# Design notebook: a nanobody against the DNA utilization protein GntX

The target is the DNA utilization protein GntX from Candidatus Ornithobacterium hominis; the sequence used may be one domain of it.

Target sequence: MQRLLDIIIPSRCLHCSRILPTHQHLCISCLHQLPYTHWEFHRPNQIHENFSSLKNFLGGNALLFYTHGNATYKLLHANKYYNQPQVGKFLAQLSFYKLHEIDFEAVIPIPSHSNTLKSRGYNQTHLIAESIANEFNVPVYKSCLKRIKQSSSQTKKNRKQRLSVSAENFICQQKISEKKVLFIDDVITTGGTLKACIQSFLEKNDTSFYIFCLAQAN

The site combines helices and loops. Its helices present Ile28, Leu31, His32, Phe90, Gln93, Leu94, Phe96, Tyr97, His100, Glu101 and Glu135; its loops add Gln24, His25, Leu26, Cys27, Tyr36 and His38. It is therefore largely greasy and aromatic, with histidines and two acids among the polar groups.

The binder is a nanobody, which meets its target through three loops, CDR1 to CDR3. Residues are numbered sequentially along each chain, not by an antibody scheme.

Starting binder sequence: QVQLVESGGGLAQAGGSLRLSCAASGRFYPGMESAWFRQPPGKEREFVAAGFLFLGFTYYADSVKGRFTISRDNAKNTVYLQMNSLKPEDTAVYYCAATLFNPGPFPGGVRYWGQGTQVTVSS

Modelled complex:
Amino acid sequence: MQRLLDIIIPSRCLHCSRILPTHQHLCISCLHQLPYTHWEFHRPNQIHENFSSLKNFLGGNALLFYTHGNATYKLLHANKYYNQPQVGKFLAQLSFYKLHEIDFEAVIPIPSHSNTLKSRGYNQTHLIAESIANEFNVPVYKSCLKRIKQSSSQTKKNRKQRLSVSAENFICQQKISEKKVLFIDDVITTGGTLKACIQSFLEKNDTSFYIFCLAQAN
Amino acid sequence: QVQLVESGGGLAQAGGSLRLSCAASGRFYPGMESAWFRQPPGKEREFVAAGFLFLGFTYYADSVKGRFTISRDNAKNTVYLQMNSLKPEDTAVYYCAATLFNPGPFPGGVRYWGQGTQVTVSS
Repeated sequence: MQRLLDIIIPSRCLHCSRILPTHQHLCISCLHQLPYTHWEFHRPNQIHENFSSLKNFLGGNALLFYTHGNATYKLLHANKYYNQPQVGKFLAQLSFYKLHEIDFEAVIPIPSHSNTLKSRGYNQTHLIAESIANEFNVPVYKSCLKRIKQSSSQTKKNRKQRLSVSAENFICQQKISEKKVLFIDDVITTGGTLKACIQSFLEKNDTSFYIFCLAQAN
Repeated sequence: QVQLVESGGGLAQAGGSLRLSCAASGRFYPGMESAWFRQPPGKEREFVAAGFLFLGFTYYADSVKGRFTISRDNAKNTVYLQMNSLKPEDTAVYYCAATLFNPGPFPGGVRYWGQGTQVTVSS
């Protein structure tokens, strides 16, 4: 009983630092003030600009805008670096009202190019995808897509070449039966990596798709 | 699309209690903020209570704090307003409302309105 009182573990708003009830990530004021995109899947937005050229693209959406140092940055930084996997689930739950605009039959998380051992205990996009799939009663294909990292003992000598060249390869390991899927990522910029990943999927699958990310970087 | 239908209004005596219900049609959207507003006779519609009830967030107008409680039934897609210690000043048409992550306590941010239910509190 008294051991919780012996450990002072204040739950604090990840944006303004005020003390919160246990199991909350933001105070109500900061939750209201998040930089929501207010995008709709079927109206033009930055994801449509970057993906409308792909056949079978049905639409895209994001919950929040992301800029360095803003509230979105703090939430996603806490999830990634402070081992708080529930933040991604929380943001996914906030997104459910957008996802109910569309009809999809499976969820596919985008593979991470993460080398950090700190994220090895959980994969952020997998947890987001699982939360969505549970709400919508659809399967998650966690192993459908894989990132292939180039081995590069030779590239140690060319550090500048390594920084200026990214030879990211993706393979699709699975042909699926679903006709509409939802691709999930946490943060998107121009979407080049995501597009390459989806193109590898489309080489093996004739599937229509939506894109959802927790945040759009500007 | 969300349709909201209020029920449970009626006549109460000062110091009494009433419980309002708001049934949401179709599918409930867990990320919606649910709210209650009221319009007293001859006055503008005013905020009463709101929250992200799926996530456990609630907040109240100062005039009702401690007397009114907003809640939901997890099984029934229904939002409630429990009104205790009623006062004649609580006489109003009560409206259920829902918003999609706009600043919550202002009528201009509301996306969906119910038709309203009359509450009358006699002295």

In the starting pose, CDR1 placed Tyr29 against target Tyr97 and His100, while Glu33 hydrogen-bonded to target His32. CDR2 laid Phe52, Leu55, Phe57 and Tyr59 over the helices, and CDR3 added Leu100 and Phe101 around target Tyr97. All structures and binding changes below are a computer model's predictions; none was measured.

## Round 1: Tyr29Leu

The substitution Tyr29Leu, in CDR1, left predicted binding about the same, so the starting design stayed the reference. Tyr29 had rested on target Tyr97 and His100; Leu29 kept no steady contact with the target. Losing an aromatic side chain at no predicted cost suggests that those contacts contributed little.

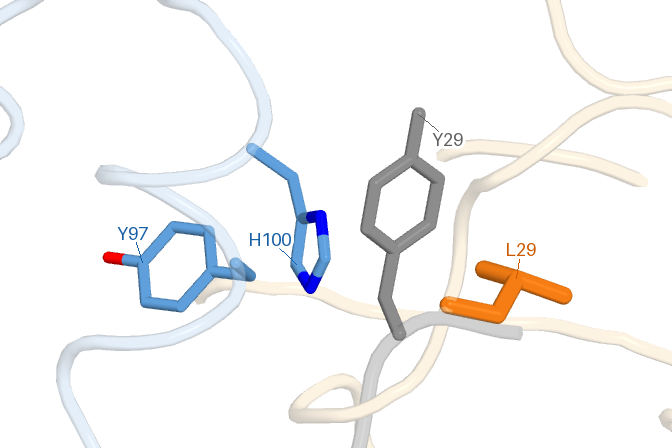
Close-up of Tyr29Leu with target Tyr97 and His100; the old side chain is gray, the new one orange and the target's residues blue. In every panel, a dashed line is a polar contact in that particular model; the text follows the consensus of the predictions, so the two can differ.

## Round 2: Gly31Tyr

Gly31Tyr, also in CDR1, ranked far better than the reference and replaced it. Gly31 had made only slight contact with target Gln93. Tyr31 reached target Phe96, Tyr97, His100 and Glu135, and hydrogen-bonded to Glu135. Binder Glu33 now also lay against target His32, while Tyr29 and Pro30 gave up their contacts. The likely reason is that glycine has no side chain to offer, whereas tyrosine brings an aromatic ring and a polar hydroxyl to a patch that can use both.

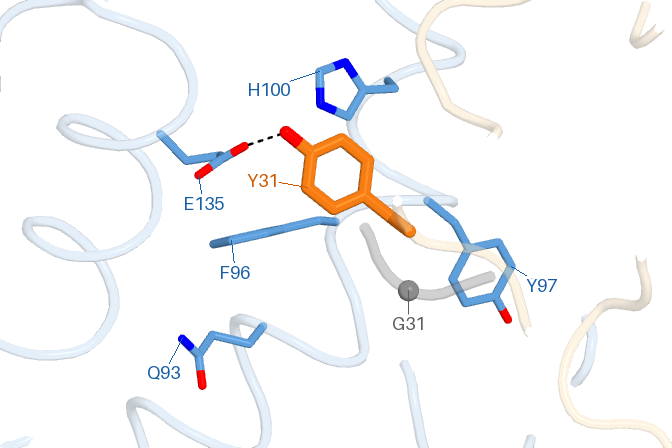
Close-up of Gly31Tyr with target Gln93, Phe96, Tyr97, His100 and Glu135.

## Round 3: Asn102Asp and Gly104Tyr

This pair of CDR3 substitutions, Asn102Asp with Gly104Tyr, brought no real change in predicted affinity, and the Tyr31 design remained the reference. Both original residues had only brushed target His32, and so did both replacements. Neighbouring Pro103 settled against that histidine. The new charge and the new ring apparently found no firm partner in this pose.

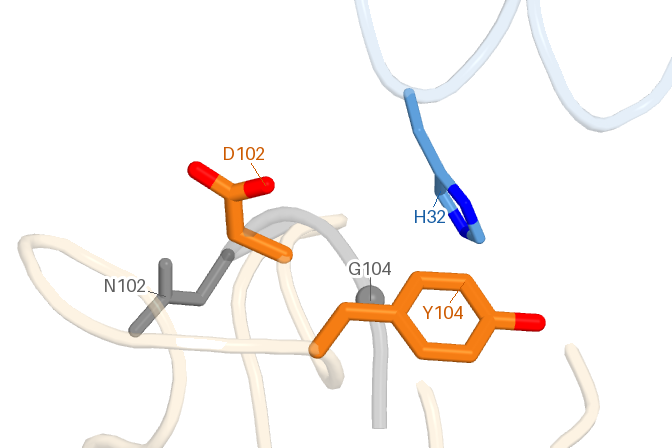
Close-up of Asn102Asp and Gly104Tyr with target His32.

## Round 4: Asn102Asp and Pro103Arg

Asn102Asp was tried again, now with Pro103Arg and the original Gly104. Predicted binding was stronger, and the pair joined the reference. This time Asp102 lay against target Tyr36 and His38 and hydrogen-bonded to Tyr97; Arg103 only grazed His38. In CDR2, Phe52 gained target Leu94, Phe54 gained Phe96, and the backbone of Gly56 hydrogen-bonded to Gln24. An acid plausibly suits this polar corner, but the two substitutions came together and their shares cannot be separated.

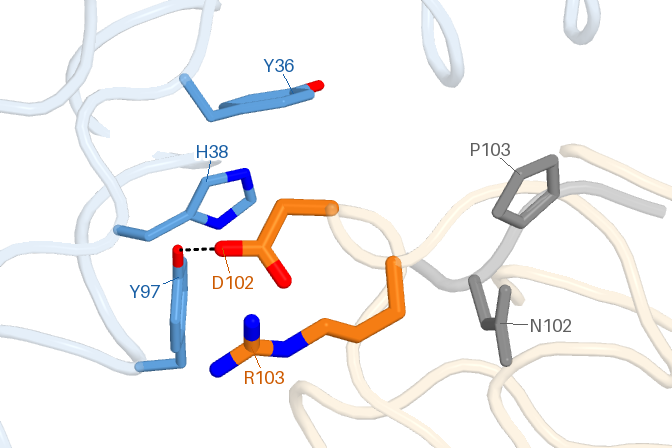
Close-up of Asn102Asp and Pro103Arg, with the old binder laid onto the new pose, and target Tyr36, His38 and Tyr97.

## Round 5: Gly56Asn and Phe101Met

With Gly56Asn in CDR2 and Phe101Met in CDR3, the design scored below the reference, which was kept. Met101 still touched target Tyr36, Leu94 and Tyr97, just as Phe101 had. Asn56, however, lost the backbone hydrogen bond to Gln24, and Phe52, Phe54 and Leu55 each lost a contact with target Leu94 or Phe96. The disturbed CDR2 contacts may explain the fall, though either substitution could be behind them.

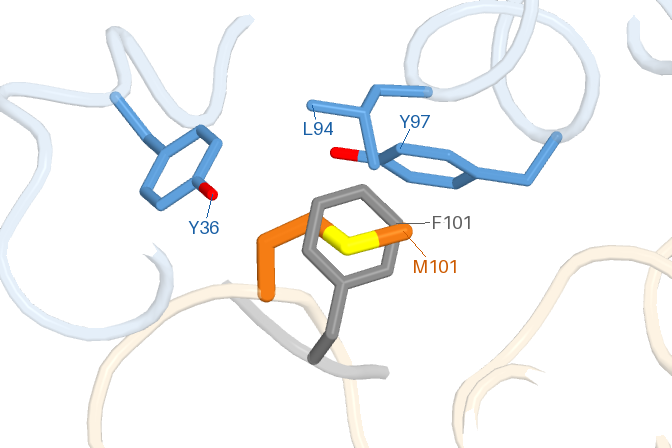
Close-up of Phe101Met with target Tyr36, Leu94 and Tyr97.

## Round 6: Phe101Gly and Arg103Tyr

Phe101Gly and Arg103Tyr, both in CDR3, gave weaker predicted binding, and the reference did not move. Phe101 had covered target Tyr36, Leu94 and Tyr97; Gly101 made only marginal contact with His32 and Tyr36. Tyr103 did settle against His38. Elsewhere, Tyr31 lost its hydrogen bond to His100 and Gly56 its bond to Gln24. Removing a large greasy side chain probably cost more than the new tyrosine returned.

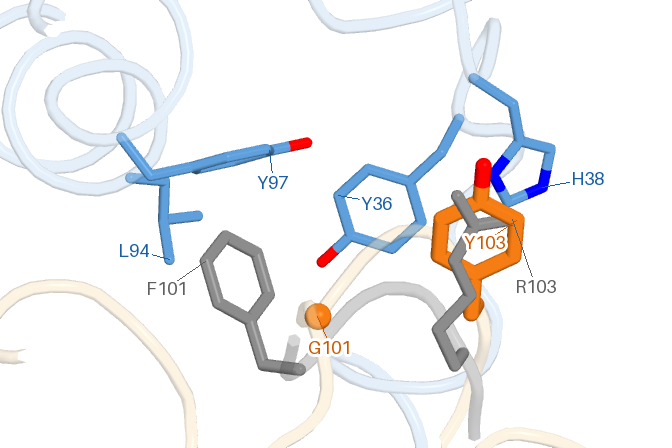
Close-up of Phe101Gly and Arg103Tyr with target Tyr36, His38, Leu94 and Tyr97.

## Round 7: Asp102Ser and Pro105Arg

Asp102Ser together with Pro105Arg lowered predicted affinity, so the reference stood. Asp102 had held target Tyr36, His38 and Tyr97, but Ser102 merely skimmed His32. Pro105 had rested on His32, and Arg105 found no steady contact. Serine is shorter and uncharged, which may be why it did not replace the acid; the arginine may also have done harm.

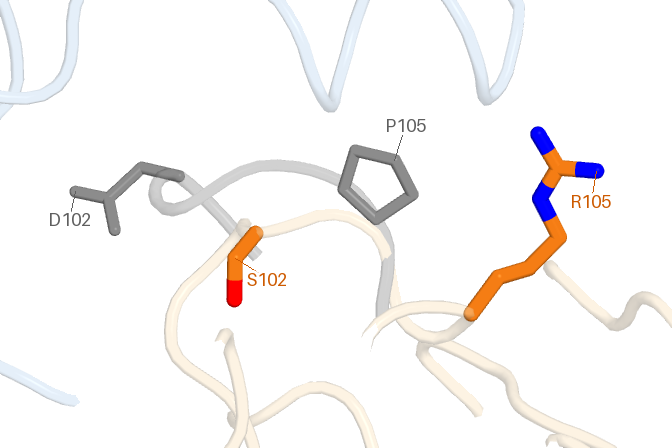
Close-up of Asp102Ser and Pro105Arg, with the old binder laid onto the new pose; no target residue is close enough to be drawn.

## Round 8: Tyr31Gln and Leu100Phe

The combination of Tyr31Gln in CDR1 and Leu100Phe in CDR3 ranked worse than the reference and was not carried forward. Tyr31 had touched target Phe96, Tyr97, His100 and Glu135, with hydrogen bonds to the last two. Gln31 instead lay against Leu94 and Tyr97 and bonded to the backbone of Gln93. Phe100 kept Leu100's contact with Tyr97. Glutamine is polar but has no ring, a likely handicap on this aromatic patch.

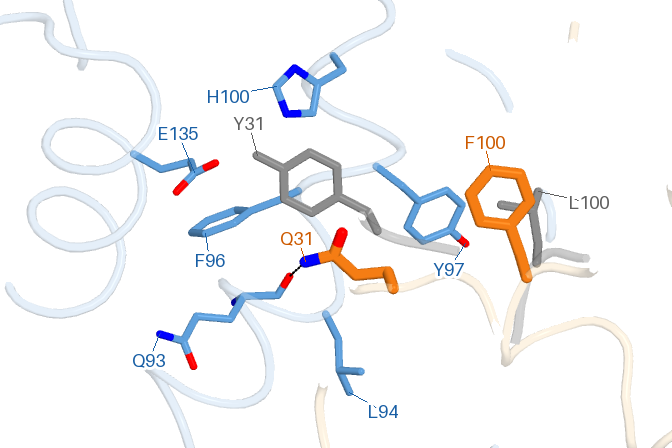
Close-up of Tyr31Gln and Leu100Phe with target Gln93, Leu94, Phe96, Tyr97, His100 and Glu135.

## Round 9: Gly56Thr and Phe101Ile

Gly56Thr and Phe101Ile left the design level with the reference in predicted binding, and the reference was retained. Thr56 preserved the backbone hydrogen bond to target Gln24. Ile101 kept Tyr36, Leu94 and Tyr97 and added Leu31, although Phe52 gave up Leu31. A bulky greasy side chain without a ring seems able to serve at position 101.

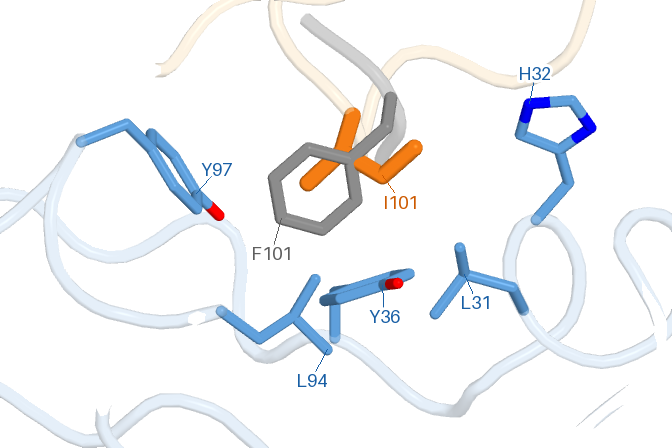
Close-up of Phe101Ile with target Leu31, His32, Tyr36, Leu94 and Tyr97.

## Round 10: Arg27Lys and Phe54Gly

Arg27Lys in CDR1 and Phe54Gly in CDR2 produced a drop in predicted affinity, leaving the reference in place. Lys27, like Arg27, only touched the edge of target His100. Phe54 had covered Gln93 and Phe96, whereas Gly54 reached nothing steadily, and Phe52 lost Leu31. The missing aromatic side chain is the likelier cause, since the charge at position 27 was unchanged.

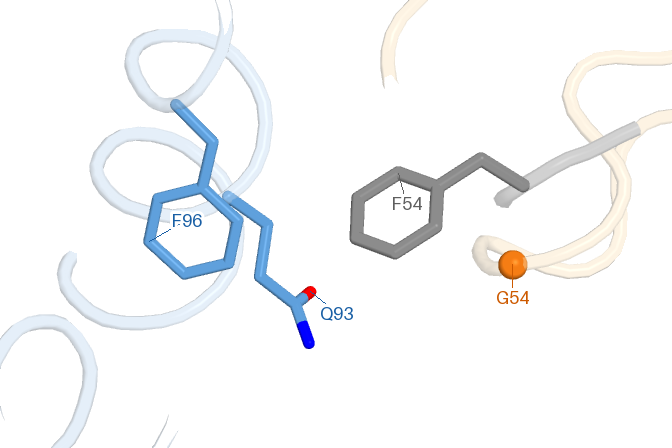
Close-up of Phe54Gly with target Gln93 and Phe96.

## Round 11: Phe57Leu and Tyr59Trp

Two CDR2 substitutions, Phe57Leu and Tyr59Trp, scored below the reference, which was kept. Phe57 had spanned target Gln24, Ile28, Leu31 and Phe90; Leu57 held only Gln24. Trp59 kept Ile28 but not His32. Contacts from Phe52, Phe54 and Leu55 also thinned. Leucine's smaller, non-aromatic side chain may cover this surface less well, though the tryptophan could share the blame.

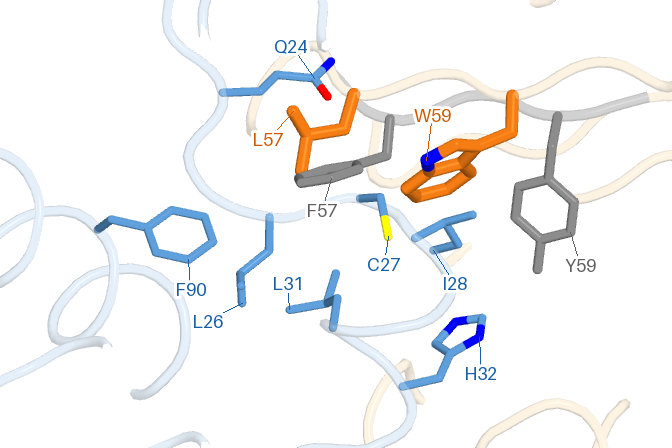
Close-up of Phe57Leu and Tyr59Trp with target Gln24, Leu26, Cys27, Ile28, Leu31, His32 and Phe90.

## Round 12: Phe101Pro and Pro105Val

Phe101Pro and Pro105Val, in CDR3, made no clear difference to predicted binding, so the reference continued unchanged. Pro101 kept target Leu94 and Tyr97 but lost Tyr36, and Val105 lost His32. Phe52 gained Ile28 and His32, while Phe54, Leu55 and Gly56 each lost a contact. These gains may have offset the losses; the contacts alone do not settle it.

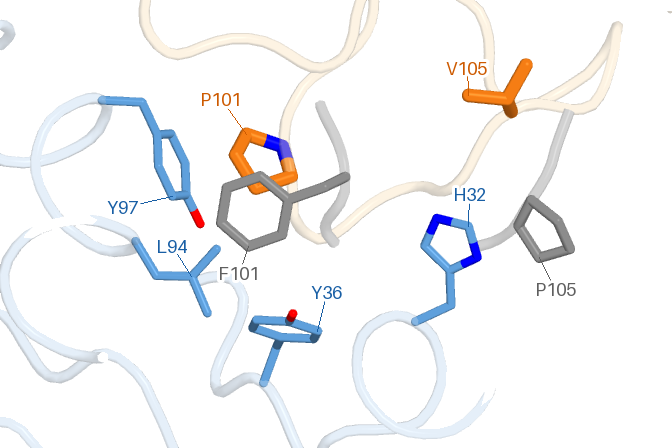
Close-up of Phe101Pro and Pro105Val with target His32, Tyr36, Leu94 and Tyr97.

## Round 13: Arg27Thr and Phe52Tyr

Arg27Thr in CDR1 and Phe52Tyr in CDR2 came out about even with the reference, which was not replaced. Thr27 lost the slight touch on target His100. Tyr52 kept Leu94 but not Leu31, and Asp102 gained a contact with Tyr97. Tyrosine retains phenylalanine's ring, which may be why the exchange was tolerated.

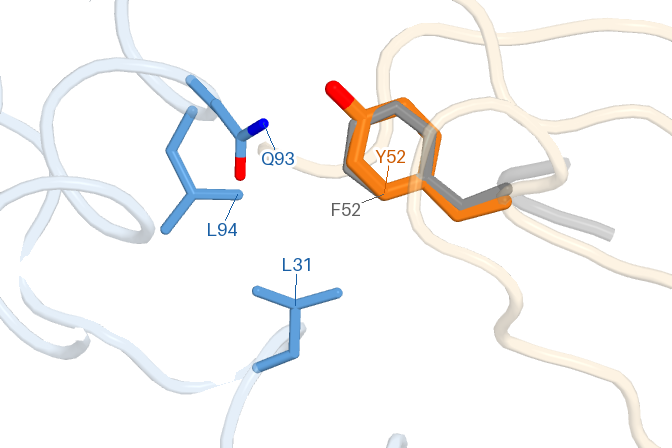
Close-up of Phe52Tyr with target Leu31, Gln93 and Leu94.

## Round 14: Phe57Tyr and Thr99Lys

Phe57Tyr in CDR2 and Thr99Lys in CDR3 ranked better than the reference, and both were carried forward. Tyr57 stayed on target Gln24, Ile28 and Leu31, exchanged Phe90 for Cys27, and hydrogen-bonded to the backbone of Leu26. Neither Thr99 nor Lys99 made steady contact. Arg27 gained a hydrogen bond to the backbone of His100, and Arg103 settled on His38. Tyrosine's added hydroxyl offers a plausible reason, but a contribution from Lys99 cannot be excluded.

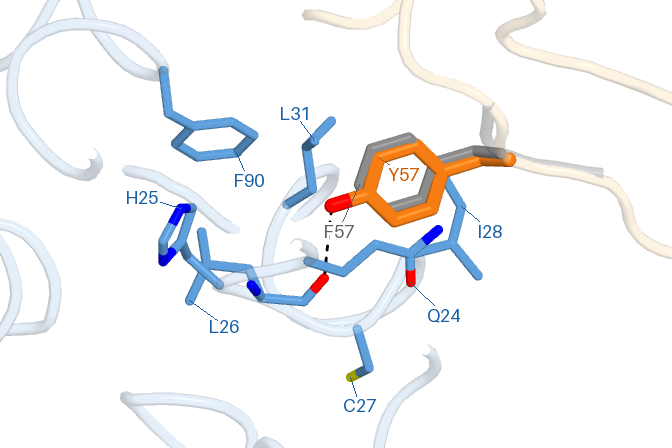
Close-up of Phe57Tyr with target Gln24, His25, Leu26, Cys27, Ile28, Leu31 and Phe90.

## Round 15: Tyr29Pro and Leu100Asn

Tyr29Pro in CDR1 and Leu100Asn in CDR3 left predicted affinity essentially where it was; the Tyr57 and Lys99 design remained the reference. Position 29 had no steady contact before or after. Leu100 had rested on target Tyr97, and Asn100 did not. Contacts from Arg27, Phe28 and Tyr31 were also trimmed, while Pro30 gained His100. Why these losses cost so little is not evident from the contacts.

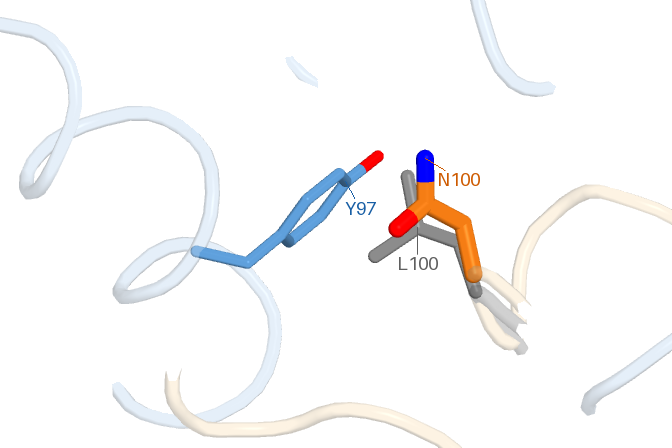
Close-up of Leu100Asn with target Tyr97.

## Round 16: Tyr57Ser and Asp102Glu

Tyr57Ser and Asp102Glu weakened predicted binding, and the reference was kept. Ser57 retained only target Ile28, losing Gln24, Cys27, Leu31 and the bond to Leu26. Glu102 kept every contact of Asp102, including hydrogen bonds to His38 and Tyr97. The small serine is therefore the likelier cause, although the longer acid was not tested alone.

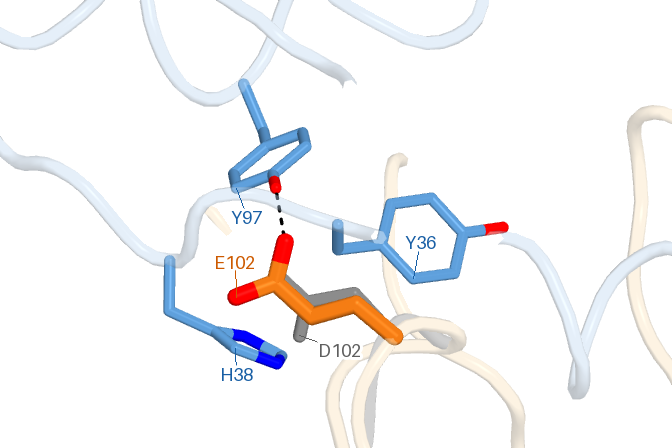
Close-up of Asp102Glu with target Tyr36, His38 and Tyr97.

## Round 17: Tyr57Leu and Asp102Met

Tyr57Leu and Asp102Met also ranked worse than the reference and were set aside. Leu57 held target Gln24 and Ile28 but lost Cys27, Leu31 and the bond to Leu26. Met102 still touched Tyr36, His38 and Tyr97, without the hydrogen bonds. Both replacements gave up polar groups that had partners here, which may account for the fall.

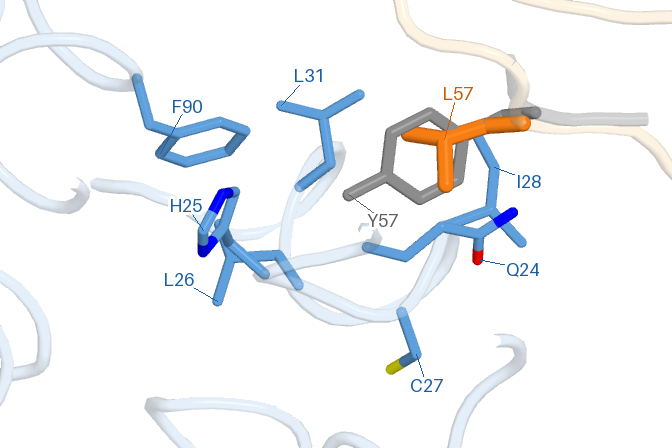
Close-up of Tyr57Leu with target Gln24, His25, Leu26, Cys27, Ile28, Leu31 and Phe90.

## The final design

The best design overall was the one from Round 14, carrying Gly31Tyr, Phe57Tyr, Thr99Lys, Asn102Asp and Pro103Arg. It ranked far better than the start in predicted binding, and its modelled interface was confident.

Final binder sequence: QVQLVESGGGLAQAGGSLRLSCAASGRFYPYMESAWFRQPPGKEREFVAAGFLFLGYTYYADSVKGRFTISRDNAKNTVYLQMNSLKPEDTAVYYCAAKLFDRGPFPGGVRYWGQGTQVTVSS

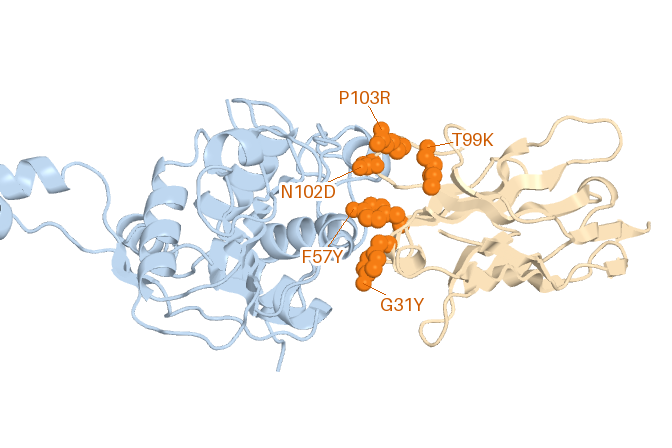
The whole final complex, with the target pale blue, the binder pale orange and the side chains that differ from the start shown as orange spheres.

## What this target wants from a binder

The predictions favor a tyrosine at position 31 most clearly: it alone brought the large gain, meeting target Phe96, Tyr97, His100 and Glu135 with both ring and hydroxyl. At position 57 they favor a large aromatic, with tyrosine apparently ahead of phenylalanine; leucine and serine accompanied losses, always beside a second substitution. Position 102 appears to want an acid facing target Tyr36, His38 and Tyr97, provided the loop lets it reach them, as it did not in Round 3.

Position 101 seems to need bulk rather than a ring: isoleucine and proline were tolerated, while glycine and, less explicably, methionine came with weaker predictions. An aromatic at 54 looks worth keeping, and tyrosine can stand in for phenylalanine at 52. Positions 29 and 100 look more forgiving.

What the predictions advise against is emptying the greasy CDR2 surface or trading Tyr31 for a side chain without a ring. Because most substitutions were paired, all but the lessons from positions 29 and 31 remain provisional, and even those rest on computation alone.